Biochemist: The target is 6-phosphogluconolactonase from Neisseria meningitidis. Where does our 74-residue minibinder sit on it?

Target sequence: MFVWHEYENAAEAAQSLADAVADALQGALDEKGGAVLAVSGGRSPIAFFNALSQKDLDWKNVGITLADERIVPTVHADSNTGLVREYLLKNKAEAAMWIPMVEDGKTETELHPDAVVDYALKHYKQPDVLVLGMGNDGHTASIFPKAPQFQTAIDGSAGVALVHTTPVTAPHERVSMTLDAIAHTGHVFLAIRGEEKKAVFDQAAQGENREYPINLVLNHQGVNCHVFYAE

Starting binder: RHKVRLYGNITLEEFARFIDLLVPMEYPREYPRLSREELLRIALELYEKFMAAGAHHVIDWTDEDQALLERLVR

Predicted complex (target, then binder):
């Protein structure tokens, strides 16, 4: 099951997503005195990050982590860590606890995928709230179609939270939440923008379409996905 | 202006999770978080309305539905 939220413009969608995420985080804070948020990178979530960073939460008890990361130095332009530090870990959200996937201060030649996954797993906390994006190939997090690790990423039997993936259609090795880790998240949000992404989503949401990794999230019995869309 | 639509095999449990998210989105925190019992009672009343109308796989969430939810929460 999924819930479609359609807004007239991207600014309205970003603000409403920030409001919804803040409310979900407040629910976890009320229930257990702490909350964990996982976010995806890219340029499209920046307005959402700015809006969320200003929300009035008990941020010192909120952990912020990633749904996926490029296995690059955290100072690299393609690092999701750098993006989150710039646009989310500021304003009121500056007080949040950072939960890393890639260790700071490592060079590209020092970042071996297996060691990065081990490092990320040592710090990993199961998210209460997850904000996903989607690619034009229907990938979410770094669960890419036709990646060698695709079956490992979607296989829940091992109970592994993080996996190394090698995208066929995108640069860099990745560390990603598995489908099982996504499905154990209390609140799952998907942010998509533009008619091209809407068309991909509409195709991916039809029946059982395992060619689109996002379909496996939408059809997972443990997931009630809230999709936030604007053109 | 904000359009909301539910898709899939919509069970009472899934509909209750939708209501549990929707209430804090639409109303200020001046209303306490619903207890599980209150949530299920409100969700059941609204769910039965949609099932009686034959809305098993797609629910369009209208302003009228929002007004009914608001009355039931208060």
């Amino acid at each position: 099951m999924f819930v479609w939220h359609e807004y007239e413009n991207a600014a309205e969608a970003a603000q409403s997503l920030a409001d919804a995420v803040a409310d979900a985080l407040q629910g976890a804070l009320d229930e257990k005195g702490g909350a964990v948020l996982a976010v995806s990178g890219g340029r499209s979530p920046i307005a959402f990050f700015n809006a969320l960073s200003q929300k009035d939460l008990d941020w010192k008890n909120v952990g912020i982590t990633l749904a996926d990361e490029r296995i690059v130095p955290t100072v690299h332009a393609d690092s999701n860590t750098g993006l989150v530090r710039e646009y989310l870990l500021k304003n009121k959200a500056e007080a949040a606890m950072w939960i890393p996937m890639v260790e700071d201060g490592k060079t590209e030649t020092e970042l071996h995928p297996d060691a990065v996954v081990d490092y990320a797993l040592k710090h990993y906390k199961q998210p209460d709230v997850l904000v996903l994006g989607m690619g034009n190939d229907g990938h979410t997090a770094s669960i890419f179609p036709k990646a060698p690790q695709f079956q490992t990423a979607i296989d829940g039997s091992a109970g592994v939270a993080l996996v190394h993936t090698t995208p066929v259609t995108a640069p860099h090795e990745r560390v990603s939440m598995t489908l099982d880790a996504i499905a154990h998240t209390g609140h799952v949000f998907l942010a998509i923008r533009g008619e091209e992404k809407k068309a991909v989503f509409d195709q991916a949401a039809q029946g059982e379409n395992r060619e689109y990794p996002i379909n496996l999230v939408l059809n997972h019995q443990g997931v009630n996905c809230h999709v936030f869309y604007a053109e | 202006r904000h359009k909301v639509r539910l898709y899939g095999n919509i069970t009472l449990e899934e509909f209750a999770r939708f209501i549990d998210l929707l209430v804090p989105m639409e109303y200020p925190r001046e209303y306490p978080r619903l207890s599980r019992e209150e949530l299920l009672r409100i969700a059941l009343e609204l769910y039965e309305k949609f099932m009686a109308a034959g809305a098993h796989h797609v629910i369009d969430w209208t302003d009228e539905d929002q007004a009914l939810l608001e009355r039931l929460v208060r």

Structural biologist: The binder's first strand pairs with the target's N-terminal strand, while its first helix lies against the neighbouring sheet and a target helix. All structures and binding outcomes here are computational predictions, not measurements.

Biochemist: Would p.Tyr7Trp/p.Pro24Tyr improve, impair or maintain binding?

Structural biologist: It likely impairs binding severely. In the starting binder, strand residue Tyr7 rests against target Phe2 and Trp4, and helix residue Pro24 meets target Asp23. This candidate cannot be placed reliably. The larger rings may not fit, but neither can be blamed alone. The start remains the working design.

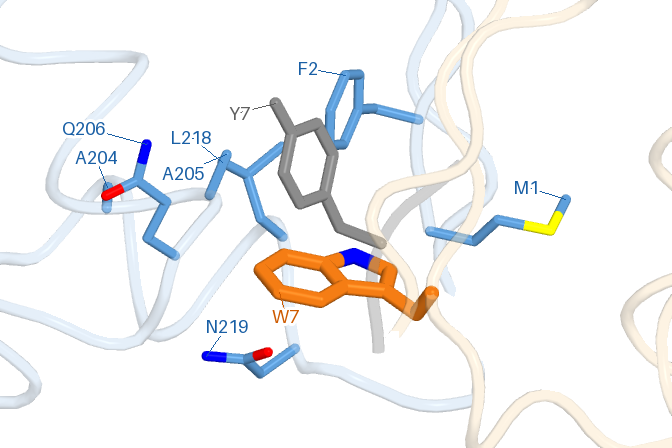
Replacement p.Tyr7Trp near target Met1, Phe2 and Ala205, with the old binder overlaid on the new pose, the old side chain gray, the new orange and target residues blue. Only one of the repeated predictions is pictured each time, with dashes for its possible hydrogen bonds; the description keeps to bonds found in a majority of the models.

Biochemist: How does p.Arg17Asn/p.Pro24Arg alter recognition?

Structural biologist: Predicted recognition is about the same, so neither is kept. Binder helix position 17 only grazes target Asn224 either way. Arg24 adds a salt bridge to target Asp23 and a hydrogen bond to its backbone, but lost packing against target Met1, Phe189 and Phe228 may offset these.

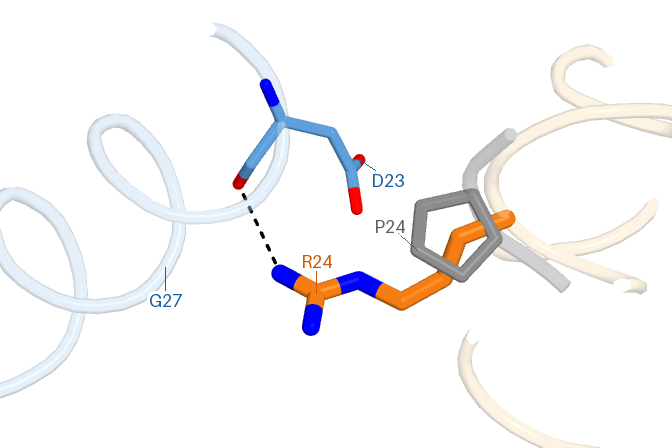
Replacement p.Pro24Arg beside target Asp23 and Gly27.

Biochemist: Does p.Val4Ile/p.Tyr7Gln improve recognition?

Structural biologist: Yes, predicted recognition improves greatly, and this becomes the working design. On the binder strand, Gln7 keeps the backbone hydrogen bond and packing with target Phe2 but leaves target Trp4. Ile4 only brushes target His5, where Val4 packed. Binder Glu14 gains a hydrogen bond to target Asn224. These contacts do not readily explain so large a gain, or show which replacement supplies it.

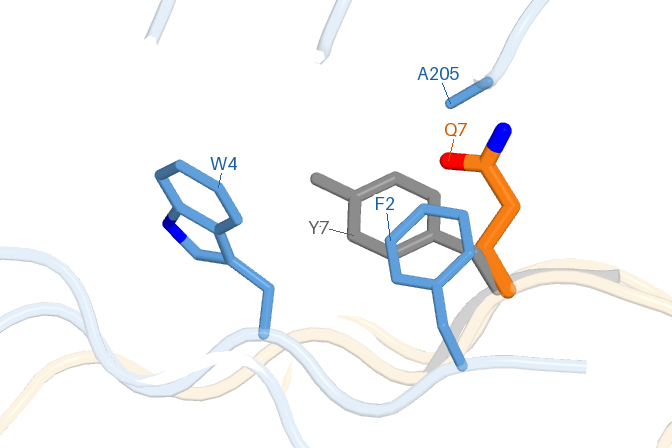
Replacement p.Tyr7Gln beside target Phe2, Trp4 and Ala205.

Biochemist: What is your estimate for p.Glu14Asn?

Structural biologist: Binding likely improves, and we carry it forward. This helix position still touches target Met1, and now hydrogen-bonds to target Asn224 through its own backbone. Binder Arg17 also settles against Asn224. A shorter, neutral side chain may let the helix seat better.

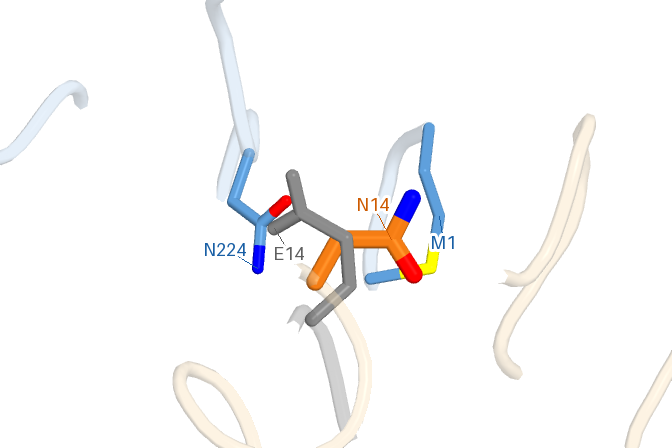
Replacement p.Glu14Asn with target Met1 and Asn224.

Biochemist: What does p.Glu13Arg/p.Leu21Phe do to recognition?

Structural biologist: Modelled recognition improves, so both helix replacements join the working design. Phe21 keeps leucine's contacts with target Phe189 and His226 and also reaches target His5 and Ala20. The ring plausibly fills this largely aromatic patch better. Binder position 13 makes no lasting contact either way, though its charge reversal could contribute.

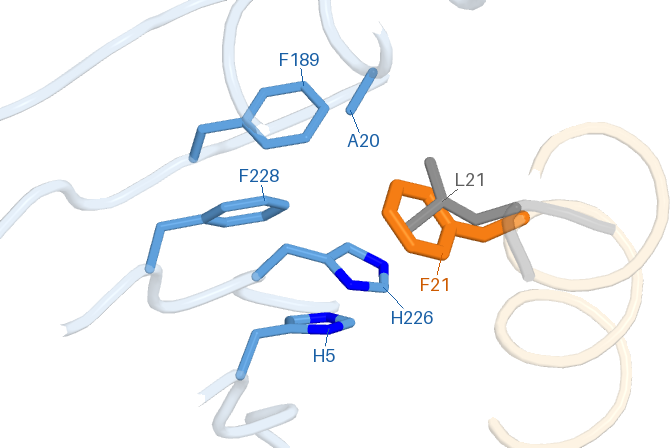
Replacement p.Leu21Phe among target His5, Ala20, Phe189, His226 and Phe228.

Biochemist: Is recognition better with p.Asn9Tyr/p.Asn14Ser?

Structural biologist: No, it is predicted to be essentially unaffected, and neither is adopted. Binder loop position 9 only skims target Met1 with either residue. Ser14 preserves asparagine's contacts with target Met1 and Asn224, consistent with a backbone hydrogen bond needing no side-chain amide.

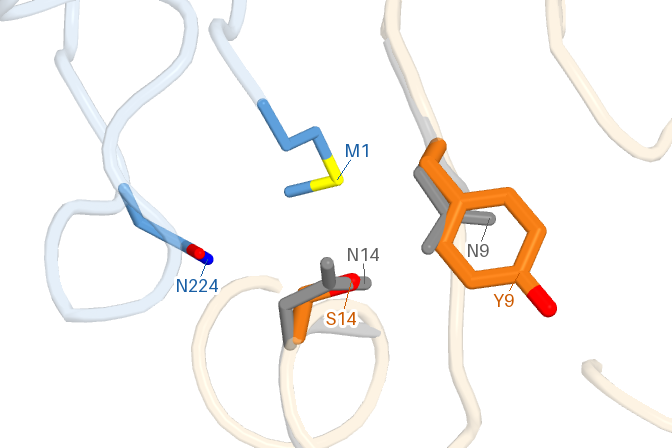
Replacements p.Asn9Tyr/p.Asn14Ser near target Met1 and Asn224.

Biochemist: Would p.Pro24Arg/p.Met25Gln help, hurt or maintain binding?

Structural biologist: It likely maintains binding, and the working design stands. Arg24 hydrogen-bonds to the backbone of target Asp23. Next along the helix, Met25 lay against target Asp19, Ala20 and Asp23, whereas the more polar Gln25 makes only glancing contacts. Gain and loss may cancel.

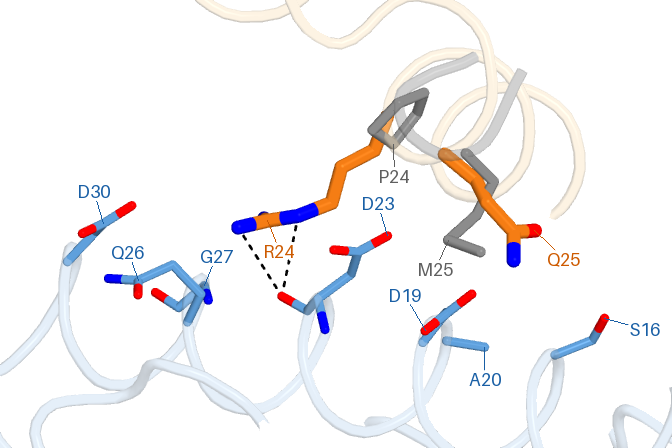
Replacements p.Pro24Arg/p.Met25Gln near target Ser16, Asp19, Ala20 and Asp23.

Biochemist: How does p.His2Ile affect recognition?

Structural biologist: Predicted recognition worsens sharply, so histidine stays. Binder His2, just before the strand, hydrogen-bonds to target His5 and nestles against target His5 and Tyr7. With isoleucine, no dependable arrangement emerges. Its side chain has neither a ring nor hydrogen-bonding atoms, so an anchor is probably lost.

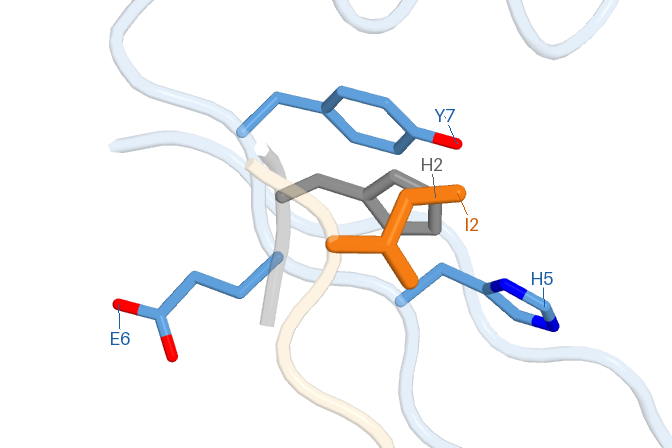
Replacement p.His2Ile beside target His5, Glu6 and Tyr7.

Biochemist: Does p.Arg5Met/p.Pro24Glu give better recognition?

Structural biologist: No, computed recognition worsens slightly, and both are dropped. Met5 retains the strand's backbone bond to target Trp4 and adds packing against target Phe2 and Trp4. Glu24 makes no stable contact, and binder Phe21 loses target Ala20. An acid may be unwelcome near target Asp23.

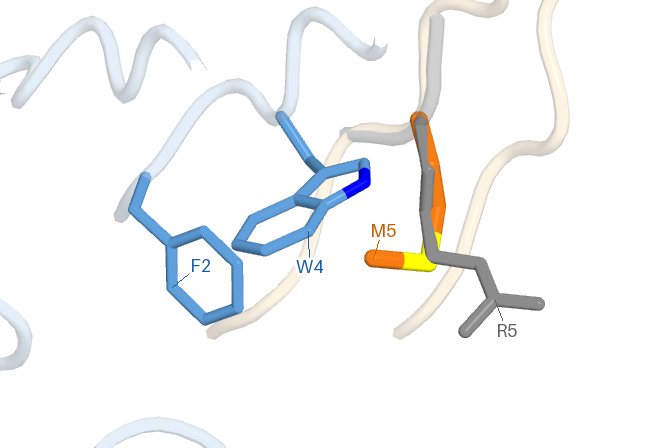
Replacement p.Arg5Met with target Phe2 and Trp4.

Biochemist: What do you expect for binding with p.Gln7Phe/p.Asn14Thr?

Structural biologist: It is likely impaired, so the working design holds. Phe7 regains the target Trp4 contact that tyrosine had, and Thr14 keeps asparagine's contacts. However, binder Arg17 loses a hydrogen bond to the backbone of target Gly186, and binder Met25 leaves target Asp19 and Ala20. Either replacement might shift the helix.

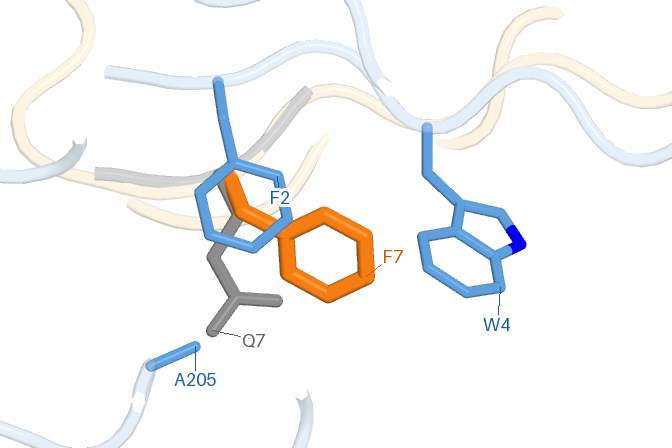
Replacement p.Gln7Phe near target Phe2, Trp4 and Ala205.

Biochemist: How does recognition respond to p.His2Arg/p.Ile10Val?

Structural biologist: It worsens in the prediction, and neither is retained. Arg2 lies against target Tyr7 and hydrogen-bonds to it, but abandons target His5. Loop residue Val10 still meets target Met1. Losing His5 is the plausible cost, though this candidate does not isolate it.

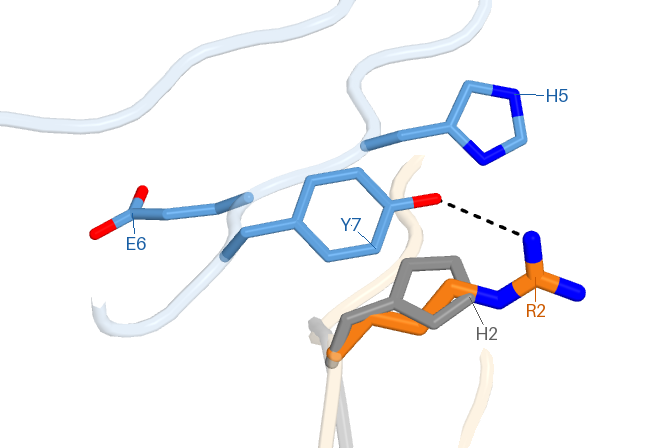
Replacement p.His2Arg with target His5, Glu6 and Tyr7.

Biochemist: Does p.His2Tyr/p.Phe18Thr improve recognition?

Structural biologist: No, modelled recognition is far worse, so both are discarded. Tyr2 reproduces histidine's contacts. Helix residue Thr18 still touches target Val3 and adds a hydrogen bond to target Asn224. Yet binder Ile10 loses target Met1, and binder Asn14 and Arg17 lose their bonds to target Asn224 and Gly186. Removing the bulky phenylalanine may unsettle the helix, although tyrosine could share the blame.

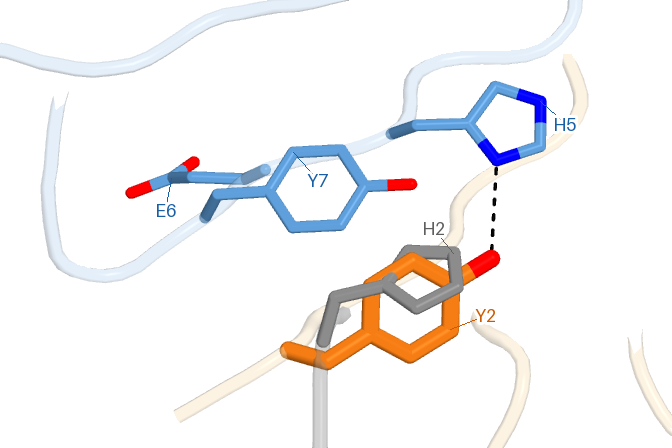
Replacement p.His2Tyr near target His5, Glu6 and Tyr7.

Biochemist: Would p.Gln7Glu/p.Met25Arg strengthen, weaken or preserve binding?

Structural biologist: It likely weakens binding, and we keep neither. Glu7 retains glutamine's contacts. Arg25 forms a salt bridge with target Asp23 but gives up target Asp19 and Ala20, while binder Glu26 comes close to that Asp19. Repulsion and lost packing may outweigh the bridge.

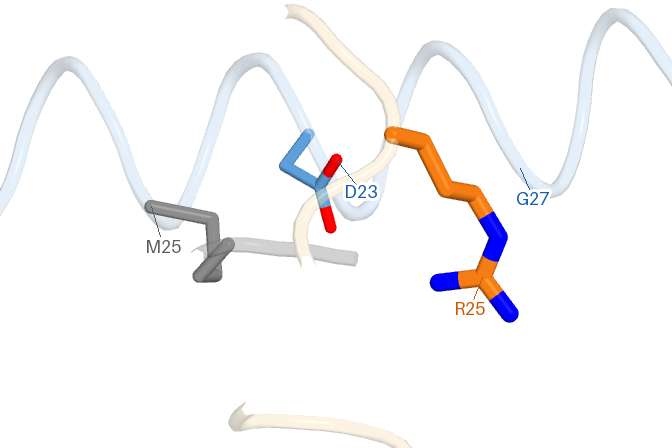
Replacement p.Met25Arg near target Asp23 and Gly27, with the old binder overlaid on the new pose.

Biochemist: How does p.Arg5Val/p.Met25Trp change recognition?

Structural biologist: Recognition is expected to worsen, leaving the working design in place. Val5 preserves the backbone pairing with target Trp4. Trp25 reaches target His5 and Phe228 but leaves target Asp23, and binder Phe21 loses its His5 contact. The two rings may compete for space, though valine's share is unknown.

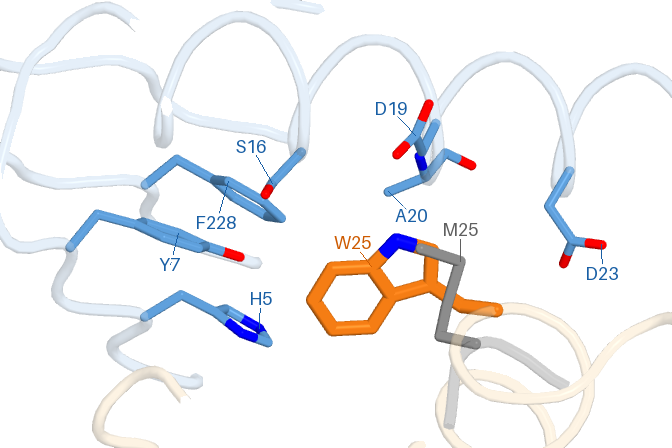
Replacement p.Met25Trp among target His5, Asp19, Ala20, Asp23 and Phe228.

Biochemist: Does p.Ala52Gly/p.Ala53Lys confer better recognition?

Structural biologist: No, predicted recognition is about the same, and both alanines stay. These positions in the binder's second helix make no persistent target contact before or after. Binder Arg33 gains a salt bridge to target Asp23 while binder Met25 loses some packing, perhaps an even trade.

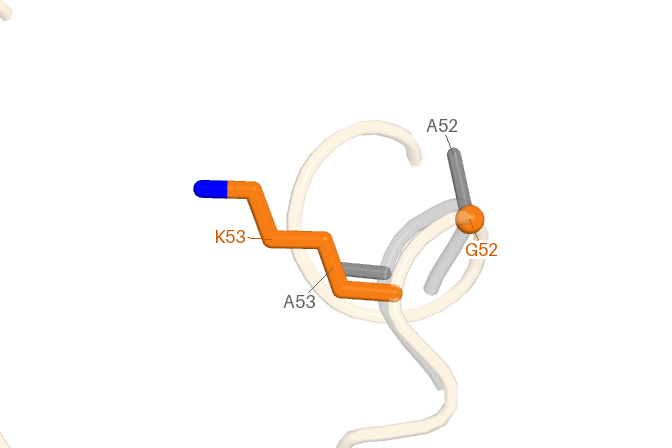
Replacements p.Ala52Gly/p.Ala53Lys, with no target residue near enough to draw.

Biochemist: Which candidate is best overall?

Structural biologist: The one carrying p.Val4Ile/p.Tyr7Gln/p.Glu13Arg/p.Glu14Asn/p.Leu21Phe. Its interface is confidently modelled, and its predicted binding is far better than the start's.

Its sequence: RHKIRLQGNITLRNFARFIDFLVPMEYPREYPRLSREELLRIALELYEKFMAAGAHHVIDWTDEDQALLERLVR

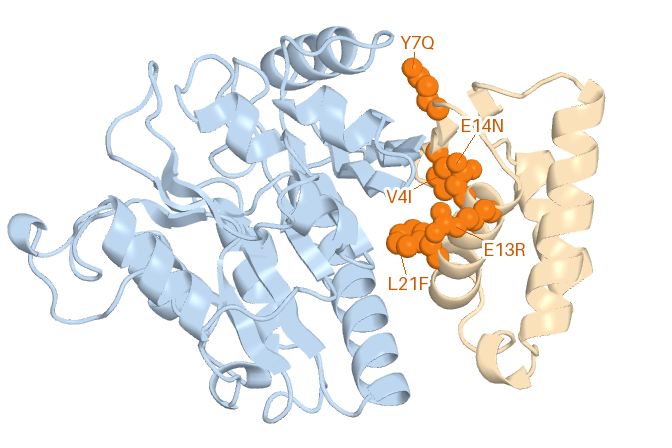
The whole final complex, with the target pale blue, the binder pale orange and side chains that differ from the start as orange spheres.

Biochemist: What does this target want from a binder?

Structural biologist: The predictions favor a strand whose positions 3, 5 and 7 pair through their backbones with target Glu6, Trp4 and Phe2, preceded by binder His2 against target His5 and Tyr7. On that strand, they prefer Ile4 and Gln7 together.

Along the binder helix, they favor a small, neutral asparagine or serine at 14, by target Met1 and Asn224, and Arg17 reaching the target backbone at Gly186 and Gly222. Hydrophobic packing comes from Phe18 on target Val3, Phe21 by target Phe189 and His226, and flexible Met25 over target Ala20.

They argue against replacing binder His2 and, less certainly because those replacements come in pairs, against an aromatic ring at 7, threonine at 18, and arginine or tryptophan at 25. An added salt bridge to target Asp23 brings no predicted gain in these candidates, each of which also loses packing elsewhere.